Client: What chemical problem does this site pose for an antibody?

Consultant: The target, a carboxypeptidase regulatory-like domain-containing protein from Catalimonadaceae, mixes acidic side chains with lysines, a glutamine and a phenylalanine. A binder must compensate polar groups for the water they lose while also covering an aromatic ring. Every structure and effect on binding here comes from a prediction model, not from measurement.

Client: The target sequence is: MMKKTLTLIAVVIMSCQNVPSASVPEADSSPIQFLKTSLQVTVRDNIGNVVEGAEVQLFTSKEDYQKETNPVGEKVYTDDKGRAKYIGLDARDYFVNVEKGDLNNFGAGIKTDSLVEKRMNKVTIIIE

The starting Fv, numbered sequentially along each chain, is: VH: EVQLVQSGAEVKKPGASVKVSCKASGYTFTSSTIHWVRQAPGQGLEWMGRIKADDGDTNYAQKFQGRVTMTRDTSISTAYMELSRLRSDDTAVYYCARRALNYWGQGTLVTVSS VL: QSVLTQPPSVSEAPRQRVTISCSGSSSNSGSLSIHWYQQLPGKAPKLLIYYNNERYAGVSDRFSGSKSGTSASLAISGLQSEDEADYYCAAYDSSTGKSVFGGGTKLTVL

Here is the predicted structure of the unmutated complex.
């Protein structure tokens, strides 16, 4: 069972209701939930190694990406598998900015396809 | 929103050293690099080197190797460039710039005169 | 290592078009992207074009860039007196962390 939920499903997925159950705690409606539209960014260098600790930012326009203004959500840093996750996005395209040290994707910009709603969408960004 | 604000103008004698500061704001300092570029009066831009803010790793242009030291203090998001054994031909405006040189400080005039 | 060569000056009449060339020599200059900077008198350089042909935010569409092999160009159309400045091409090599500038080109609008 996850704090977020995924999961109460764990198992188990389930159908959920927003009802209290007989054993209740709460609250929250931990019923079966629809997944939020989400994005996982995997960051690799130009020889294919994952990059940990890279700063990832999302933007909704090319201008905001170029100026680094009005980011979507908080800055996220890649984990030891080179992954950064965003939860609760709109089903649209995003510009992705990634940087670590000398390595970055600043340039032609990497724009995702429109995200598929209620799914974990995945992209790989190469920084060099 | 990204800003690089440099320390003020300096006047130095030959043989002295100068240390110019560059305070960054509007981005995560430790995720990026700071480059130093100088421009002598009436001359072009000359890259001096860069420092990675996270680990302090440096790469200097060969011309300045042995005279330049670049450092940073991550607690105040500030980079430093120190140039030693100054000569009159080190008179220039010194700029700091971020990562792919897309954001520049306002420049620091260093005058070296006897 | 890389050297970027620019003409020292160019000039052209108002409302016309001018190009400024940037030629790389040697090594891996053909593989590095070229960036273009405008420097007005007494000011810090300002990014115009990055990664050969991407216009930076707020830059007029009168400015454009291109690159073919080791040769790059900045084009400015509809020349205005405010375009009089020094223009620099640059390359940034992220594999080494080194950068290089061209010698600069003074643009005069006559």
């Amino acid at each position: 069972m996850m704090k977020k939920t995924l999961t109460l499903i764990a198992v188990v997925i389930m159908s959920c209701q927003n009802v209290p159950s007989a054993s209740v705690p709460e609250a929250d409606s931990s019923p079966i939930q629809f997944l939020k539209t989400s994005l996982q960014v995997t960051v690799r260098d130009n020889i294919g190694n994952v990059v940990e600790g890279a700063e990832v930012q999302l933007f909704t326009s090319k201008e905001d990406y170029q100026k680094e203004t009005n980011p979507v959500g908080e800055k996220v840093y890649t984990d030891d598998k080179g992954r950064a996750k965003y939860i609760g996005l709109d089903a649209r395209d995003y510009f992705v900015n990634v940087e670590k040290g000398d390595l970055n994707n600043f340039g032609a910009g990497i724009k995702t396809d429109s995200l598929v709603e209620k799914r974990m969408n995945k992209v790989t960004i190469i920084i060099e | 929103e990204v800003q690089l604000v440099q320390s003020g103008a300096e006047v130095k004698k030959p043989g002295a050293s100068v240390k110019v500061s560059c305070k960054a704001s509007g981005y995560t300092f430790t995720s990026s690099t700071i480059h130093w570029v100088r421009q002598a009066p009436g001359q072009g831009l000359e890259w001096m080197g860069r420092i990675k803010a996270d680990d302090g790793d440096t790469n200097y242009a060969q011309k300045f190797q042995g005279r330049v030291t670049m450092t940073r203090d991550t607690s105040i998001s500030t980079a430093y460039m120190e140039l030693s054994r100054l000569r009159s031909d080190d008179t220039a405006v010194y700029y700091c710039a971020r990562r792919a040189l897309n954001y520049w400080g306002q420049g620091t005039l260093v005058t070296v005169s006897s | 290592q890389s050297v970027l060569t620019q003409p020292p000056s160019v000039s052209e009449a108002p409302r016309q078009r001018v190009t400024i060339s940037c030629s790389g020599s040697s090594s891996n200059s053909g593989s590095l992207s070229i960036h273009w900077y405008q420097q007005l008198p007494g000011k810090a350089p300002k990014l115009l074009i990055y990664y050969n042909n991407e216009r930076y935010a707020g830059v007029s569409d009168r400015f454009s860039g291109s690159k073919s092999g080791t040769s790059a160009s900045l084009a400015i159309s509809g020349l205005q007196s405010e375009d009089e400045a020094d223009y620099y091409c640059a390359a940034y090599d992220s594999s080494t962390g080194k950068s290089v500038f061209g010698g600069g080109t003074k643009l005069t609008v006559l």

What happens with VH T33M and R50E?

Consultant: The predicted effect is strongly negative, and no reliable pose emerges. Originally VH T33 rests against target G101 and D102, while VH R50 forms a salt bridge with D102. Glutamate would probably repel that aspartate, though the bulkier methionine may also contribute.

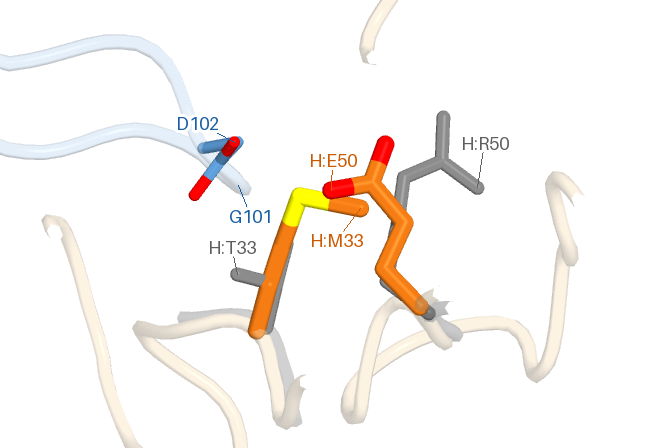
VH T33M and R50E beside target G101 and D102, with old side chains gray, new ones orange and target residues blue. Throughout, dashed lines are the polar contacts of just the one model drawn; the text counts only contacts that most of the models share.

Client: What about VL Y92W and G97D?

Consultant: This design is far less likely to bind, by the model, which cannot place it confidently. VL Y92 has no consistent contact beforehand, and VL G97 only grazes target D102. Added bulk or another acid near D102 could be responsible.

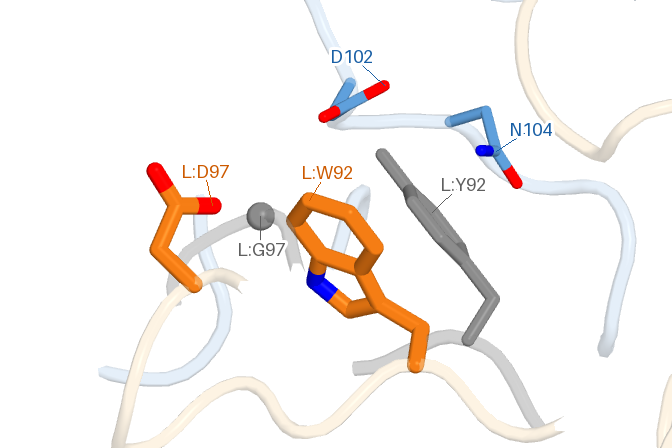
VL G97D and Y92W with target D102 and N104.

Client: And VH T28G with VL A57E?

Consultant: The modelled interaction gets much weaker, leaving the pose uncertain. Glycine removes the hydroxyl of VH T28, which hydrogen-bonds to target E55 and K75. VL A57 nestles against target E63, Q66 and K67, where glutamate may bring crowding and repulsion.

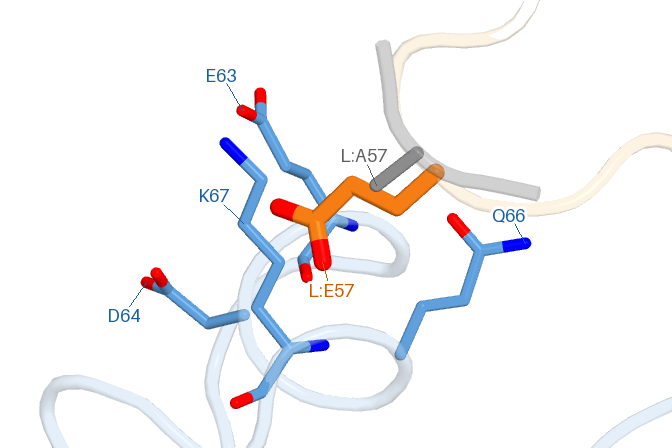
VL A57E, overlaid on the earlier pose, with target E63, D64, Q66 and K67.

Client: How do VH K52H and Y103W fare?

Consultant: They are predicted to be damaging, with no dependable pose. VH K52 lies against target D102, and VH Y103 hydrogen-bonds to the backbone of target K67. Histidine is shorter than lysine and mostly neutral, and tryptophan lacks tyrosine's hydroxyl, so either could matter.

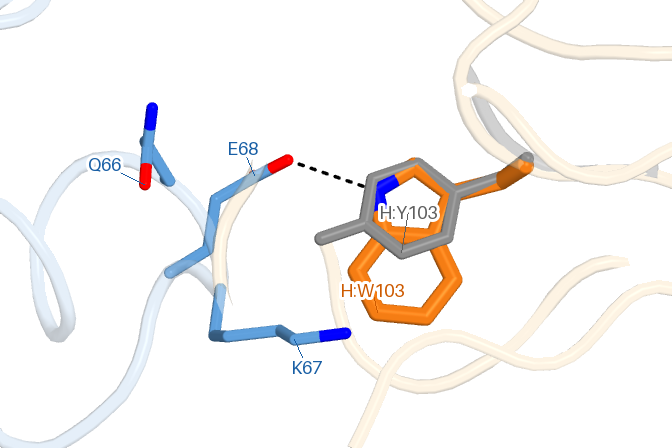
VH Y103W with target Q66, K67 and E68.

Client: Suppose we make VL Y50T and Y56T.

Consultant: Binding becomes far less likely, by the model, and the pose is unresolved. Both tyrosines hydrogen-bond to target Q66 and press against it and target F106. Threonine keeps a hydroxyl but presumably lacks the reach and surface of the rings.

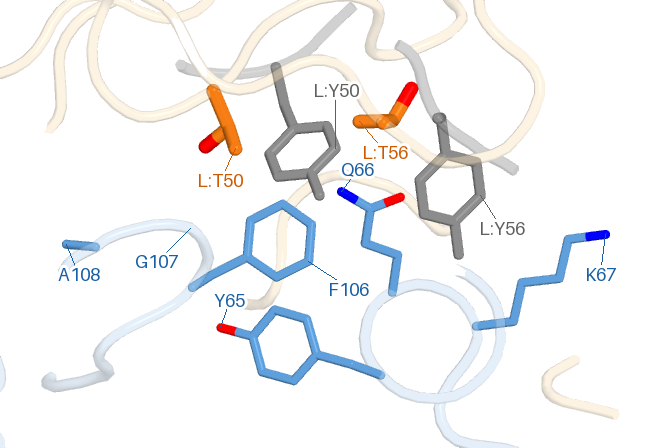
VL Y50T and Y56T with target Q66, K67, F106 and G107.

Client: What do VH K52R and A100P do?

Consultant: The modelled interaction gets stronger, making this the best design so far, and both edits carry forward. VH R52 lies against target G101 as well as D102, while VH P100 keeps alanine's contact with target F106. Arginine's broader tip or proline's rigidity may help. The gain comes despite some losses, including the backbone hydrogen bond from VH S31 to target G101 and the salt bridge from VH R99 to target E68.

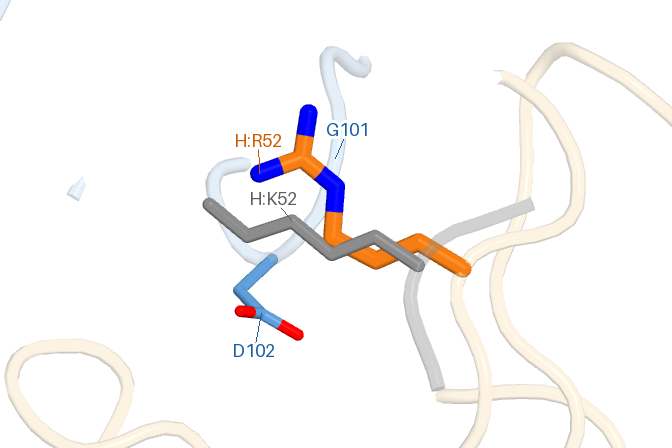
VH K52R with target G101 and D102.

Client: On that background, what about VH S32K and VL R55P?

Consultant: The predicted effect is negative. VH K32 replaces serine's hydrogen bond to target E99 with salt bridges to E55 and E99, and VL P55 keeps the backbone bond to target Q66. However, VH R98 loses its bridge to E99, and VH T28 and S31 lose contacts with E55. The lysine may simply compete with its neighbours.

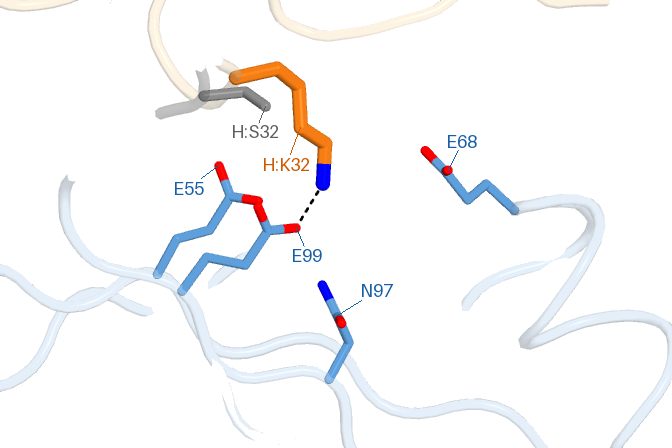
VH S32K with target E55, E68, N97 and E99.

Client: And VH S31R with VL G97R?

Consultant: The pair is predicted to be severely damaging, and no trustworthy pose remains. VH S31 hydrogen-bonds to target E55, and VL G97 sits at the edge of target D102. The charges look complementary, but arginine may be too large for either spot.

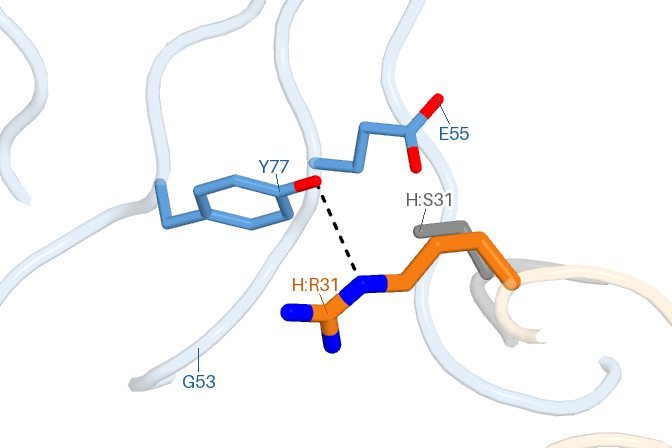
VH S31R with target G53, E55 and Y77.

Client: What happens with VH S31I and R98P?

Consultant: The modelled interaction weakens sharply, without a settled pose. Isoleucine cannot make serine's hydrogen bond to target E55, and proline cannot make arginine's salt bridges to target E68 and E99. Proline might also distort CDR-H3.

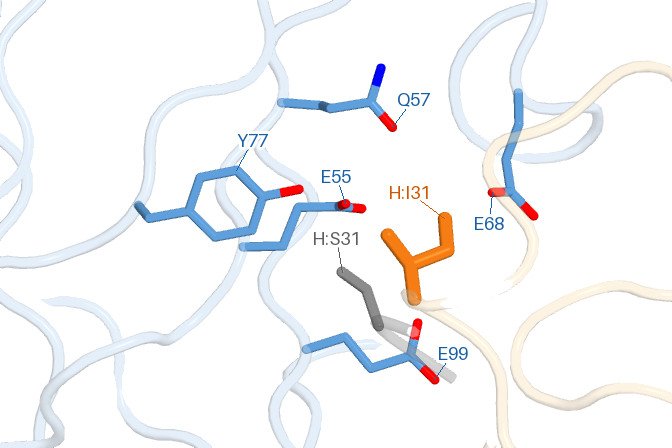
VH S31I, overlaid on the earlier pose, with target E55, E68, Y77 and E99.

Client: How about VH D57S and L101F?

Consultant: The predicted effect is positive, so both edits join the best design so far. Neither position touches the target consistently, before or after, although VH S31 regains its backbone bond to target G101. Their own contacts don't explain the gain; reduced negative charge or better loop support is only a guess.

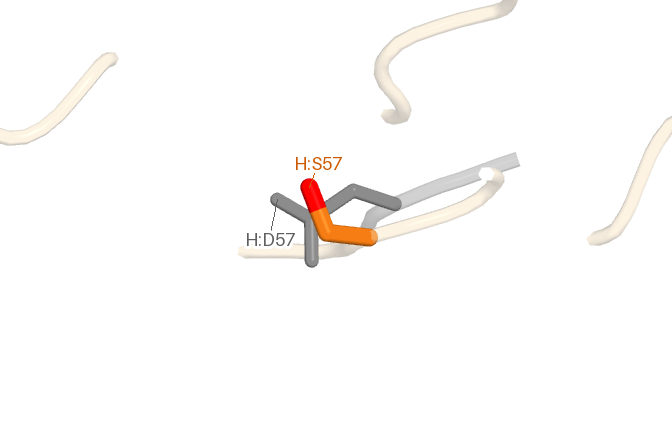
VH D57S, with no target residue close enough to draw.

Client: From there, what about VH Y27N and VL A57G?

Consultant: By the model, that design is much less likely to bind. VH N27 engages target K75, which tyrosine only brushes. VL G57 makes backbone bonds to target Q66 and K67 but loses alanine's packing against them and E63. VH S32 also loses its bond to target E99. The new contacts apparently fail to repay those losses.

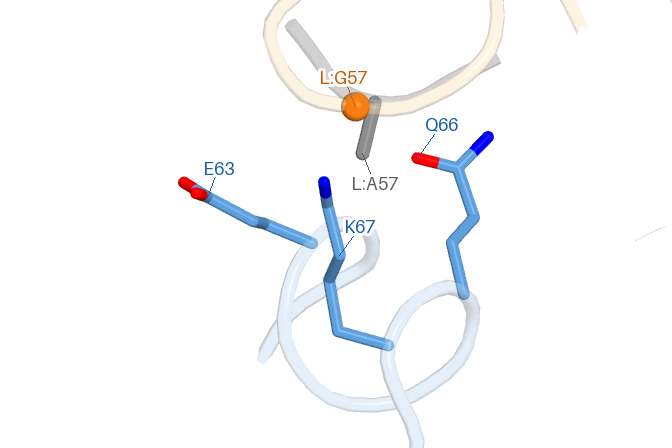
VL A57G with target E63, Q66 and K67.

Client: And VH P100L with VL E54Q?

Consultant: The modelled interaction gets weaker. Leucine still touches target F106, but VL Q54 trades a salt bridge with target K62 for a hydrogen bond to the backbone of target G107. VH R99 and N102 lose their bonds to the target's backbone, perhaps because CDR-H3 shifts without proline.

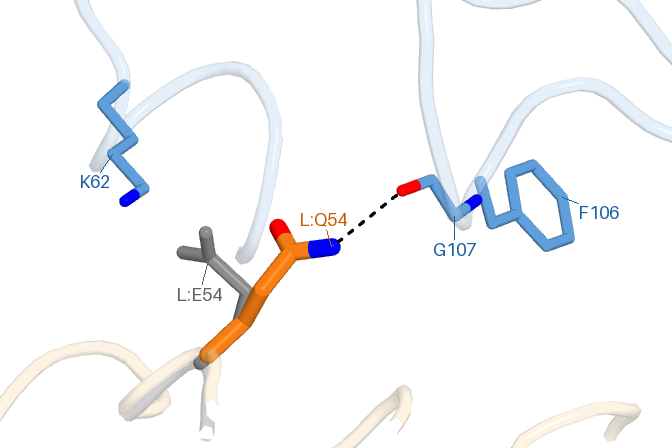
VL E54Q with target K62, F106 and G107.

Client: What do VH T28S and D54R give?

Consultant: A strongly negative predicted effect, and no credible pose. In the best design so far, VH T28 hydrogen-bonds to target K75 and Y77, and VH D54 lies just within reach of target K100. Serine retains the hydroxyl, so arginine near that lysine is a plausible cause, though the edits cannot be separated.

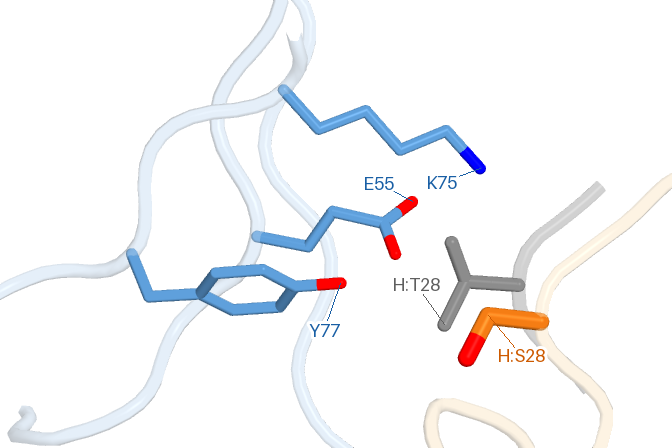
VH T28S with target E55, K75 and Y77.

Client: What about VL Y50L and Y56N?

Consultant: These edits are predicted to be highly damaging. Both tyrosines hydrogen-bond to and enclose target Q66, whereas L50 makes no lasting contact and N56 hardly reaches it. VL A57 also stops packing against Q66. As with the threonines, smaller side chains seem unable to hold this glutamine.

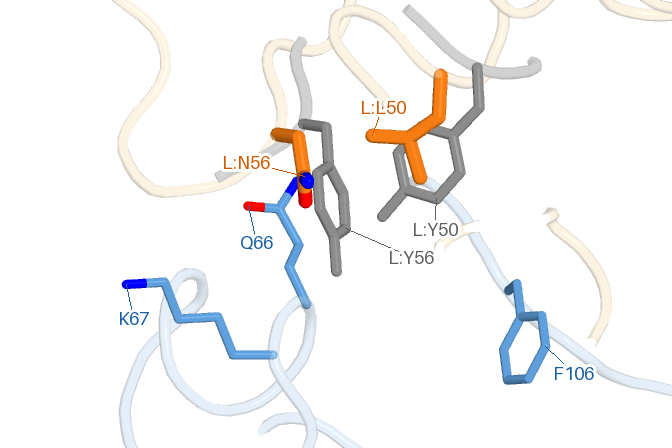
VL Y50L and Y56N with target Q66, K67 and F106.

Client: How do VH R52L and VL Y56W compare?

Consultant: Binding is less likely, by the model. VH L52 touches target G101 instead of D102 and offers no positive charge. VL W56 still covers target Q66 but loses the hydrogen bond to its backbone, as does VH N102. This suggests that packing alone is insufficient at one or both positions.

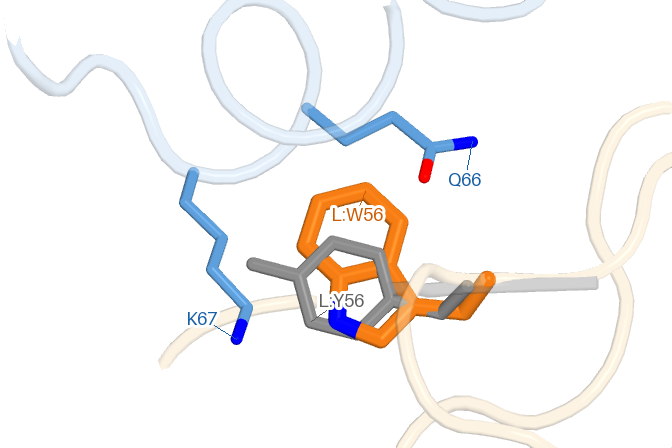
VL Y56W with target Q66 and K67.

Client: And VH T28Y with S31N?

Consultant: The modelled interaction gets far weaker. VH Y28 leans on target K75 and Y77 without threonine's hydrogen bonds. VH N31 still bonds to target E55 but loses the backbone bond to target G101, and VH S32 lets go of target E99. Larger residues probably disturb this close polar fit.

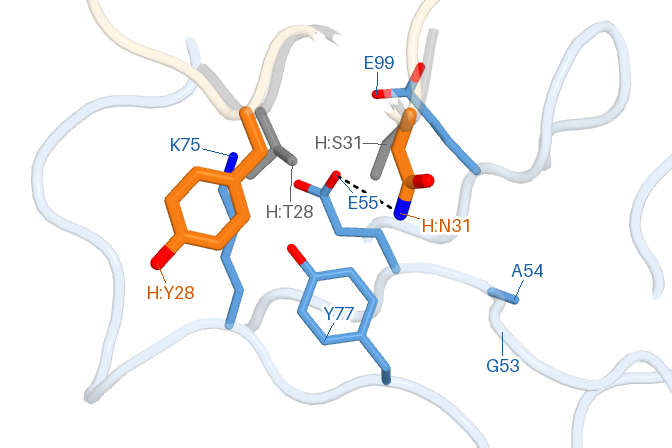
VH S31N and T28Y with target E55, K75, Y77 and E99, the old binder overlaid on the new pose.

Client: Which design is best overall?

Consultant: The one carrying VH K52R, D57S, A100P and L101F. It is far more likely to bind than the start, by the model, and its predicted interface is confident.

Its sequence is: VH: EVQLVQSGAEVKKPGASVKVSCKASGYTFTSSTIHWVRQAPGQGLEWMGRIRADDGSTNYAQKFQGRVTMTRDTSISTAYMELSRLRSDDTAVYYCARRPFNYWGQGTLVTVSS VL: QSVLTQPPSVSEAPRQRVTISCSGSSSNSGSLSIHWYQQLPGKAPKLLIYYNNERYAGVSDRFSGSKSGTSASLAISGLQSEDEADYYCAAYDSSTGKSVFGGGTKLTVL

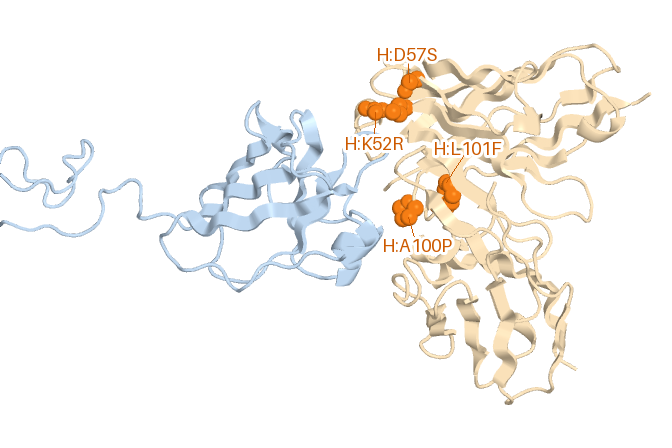
The final complex, with the target pale blue, the binder pale orange and side chains differing from the start as orange spheres.

Client: So what does this target want from a binder?

Consultant: Since the edits come in pairs, individual preferences remain inferences. Around target Q66, the predictions favor tyrosines at VL 50 and 56 for packing and hydrogen bonding, with a small alanine at VL 57. Target F106 is covered by VH P100 and VL Y51.

They also favor well-placed charges: VH R50 and R52 at target D102, VH R98 at target E68 and E99, and VL E54 at target K62. Small hydroxyl-bearing residues suit CDR-H1, with VH T28 meeting target K75 and Y77, VH S31 meeting E55, and VH S32 meeting E99.

The predictions argue against shrinking the two tyrosines, enlarging those CDR-H1 residues, placing like charges together, or adding a salt bridge at the expense of existing contacts.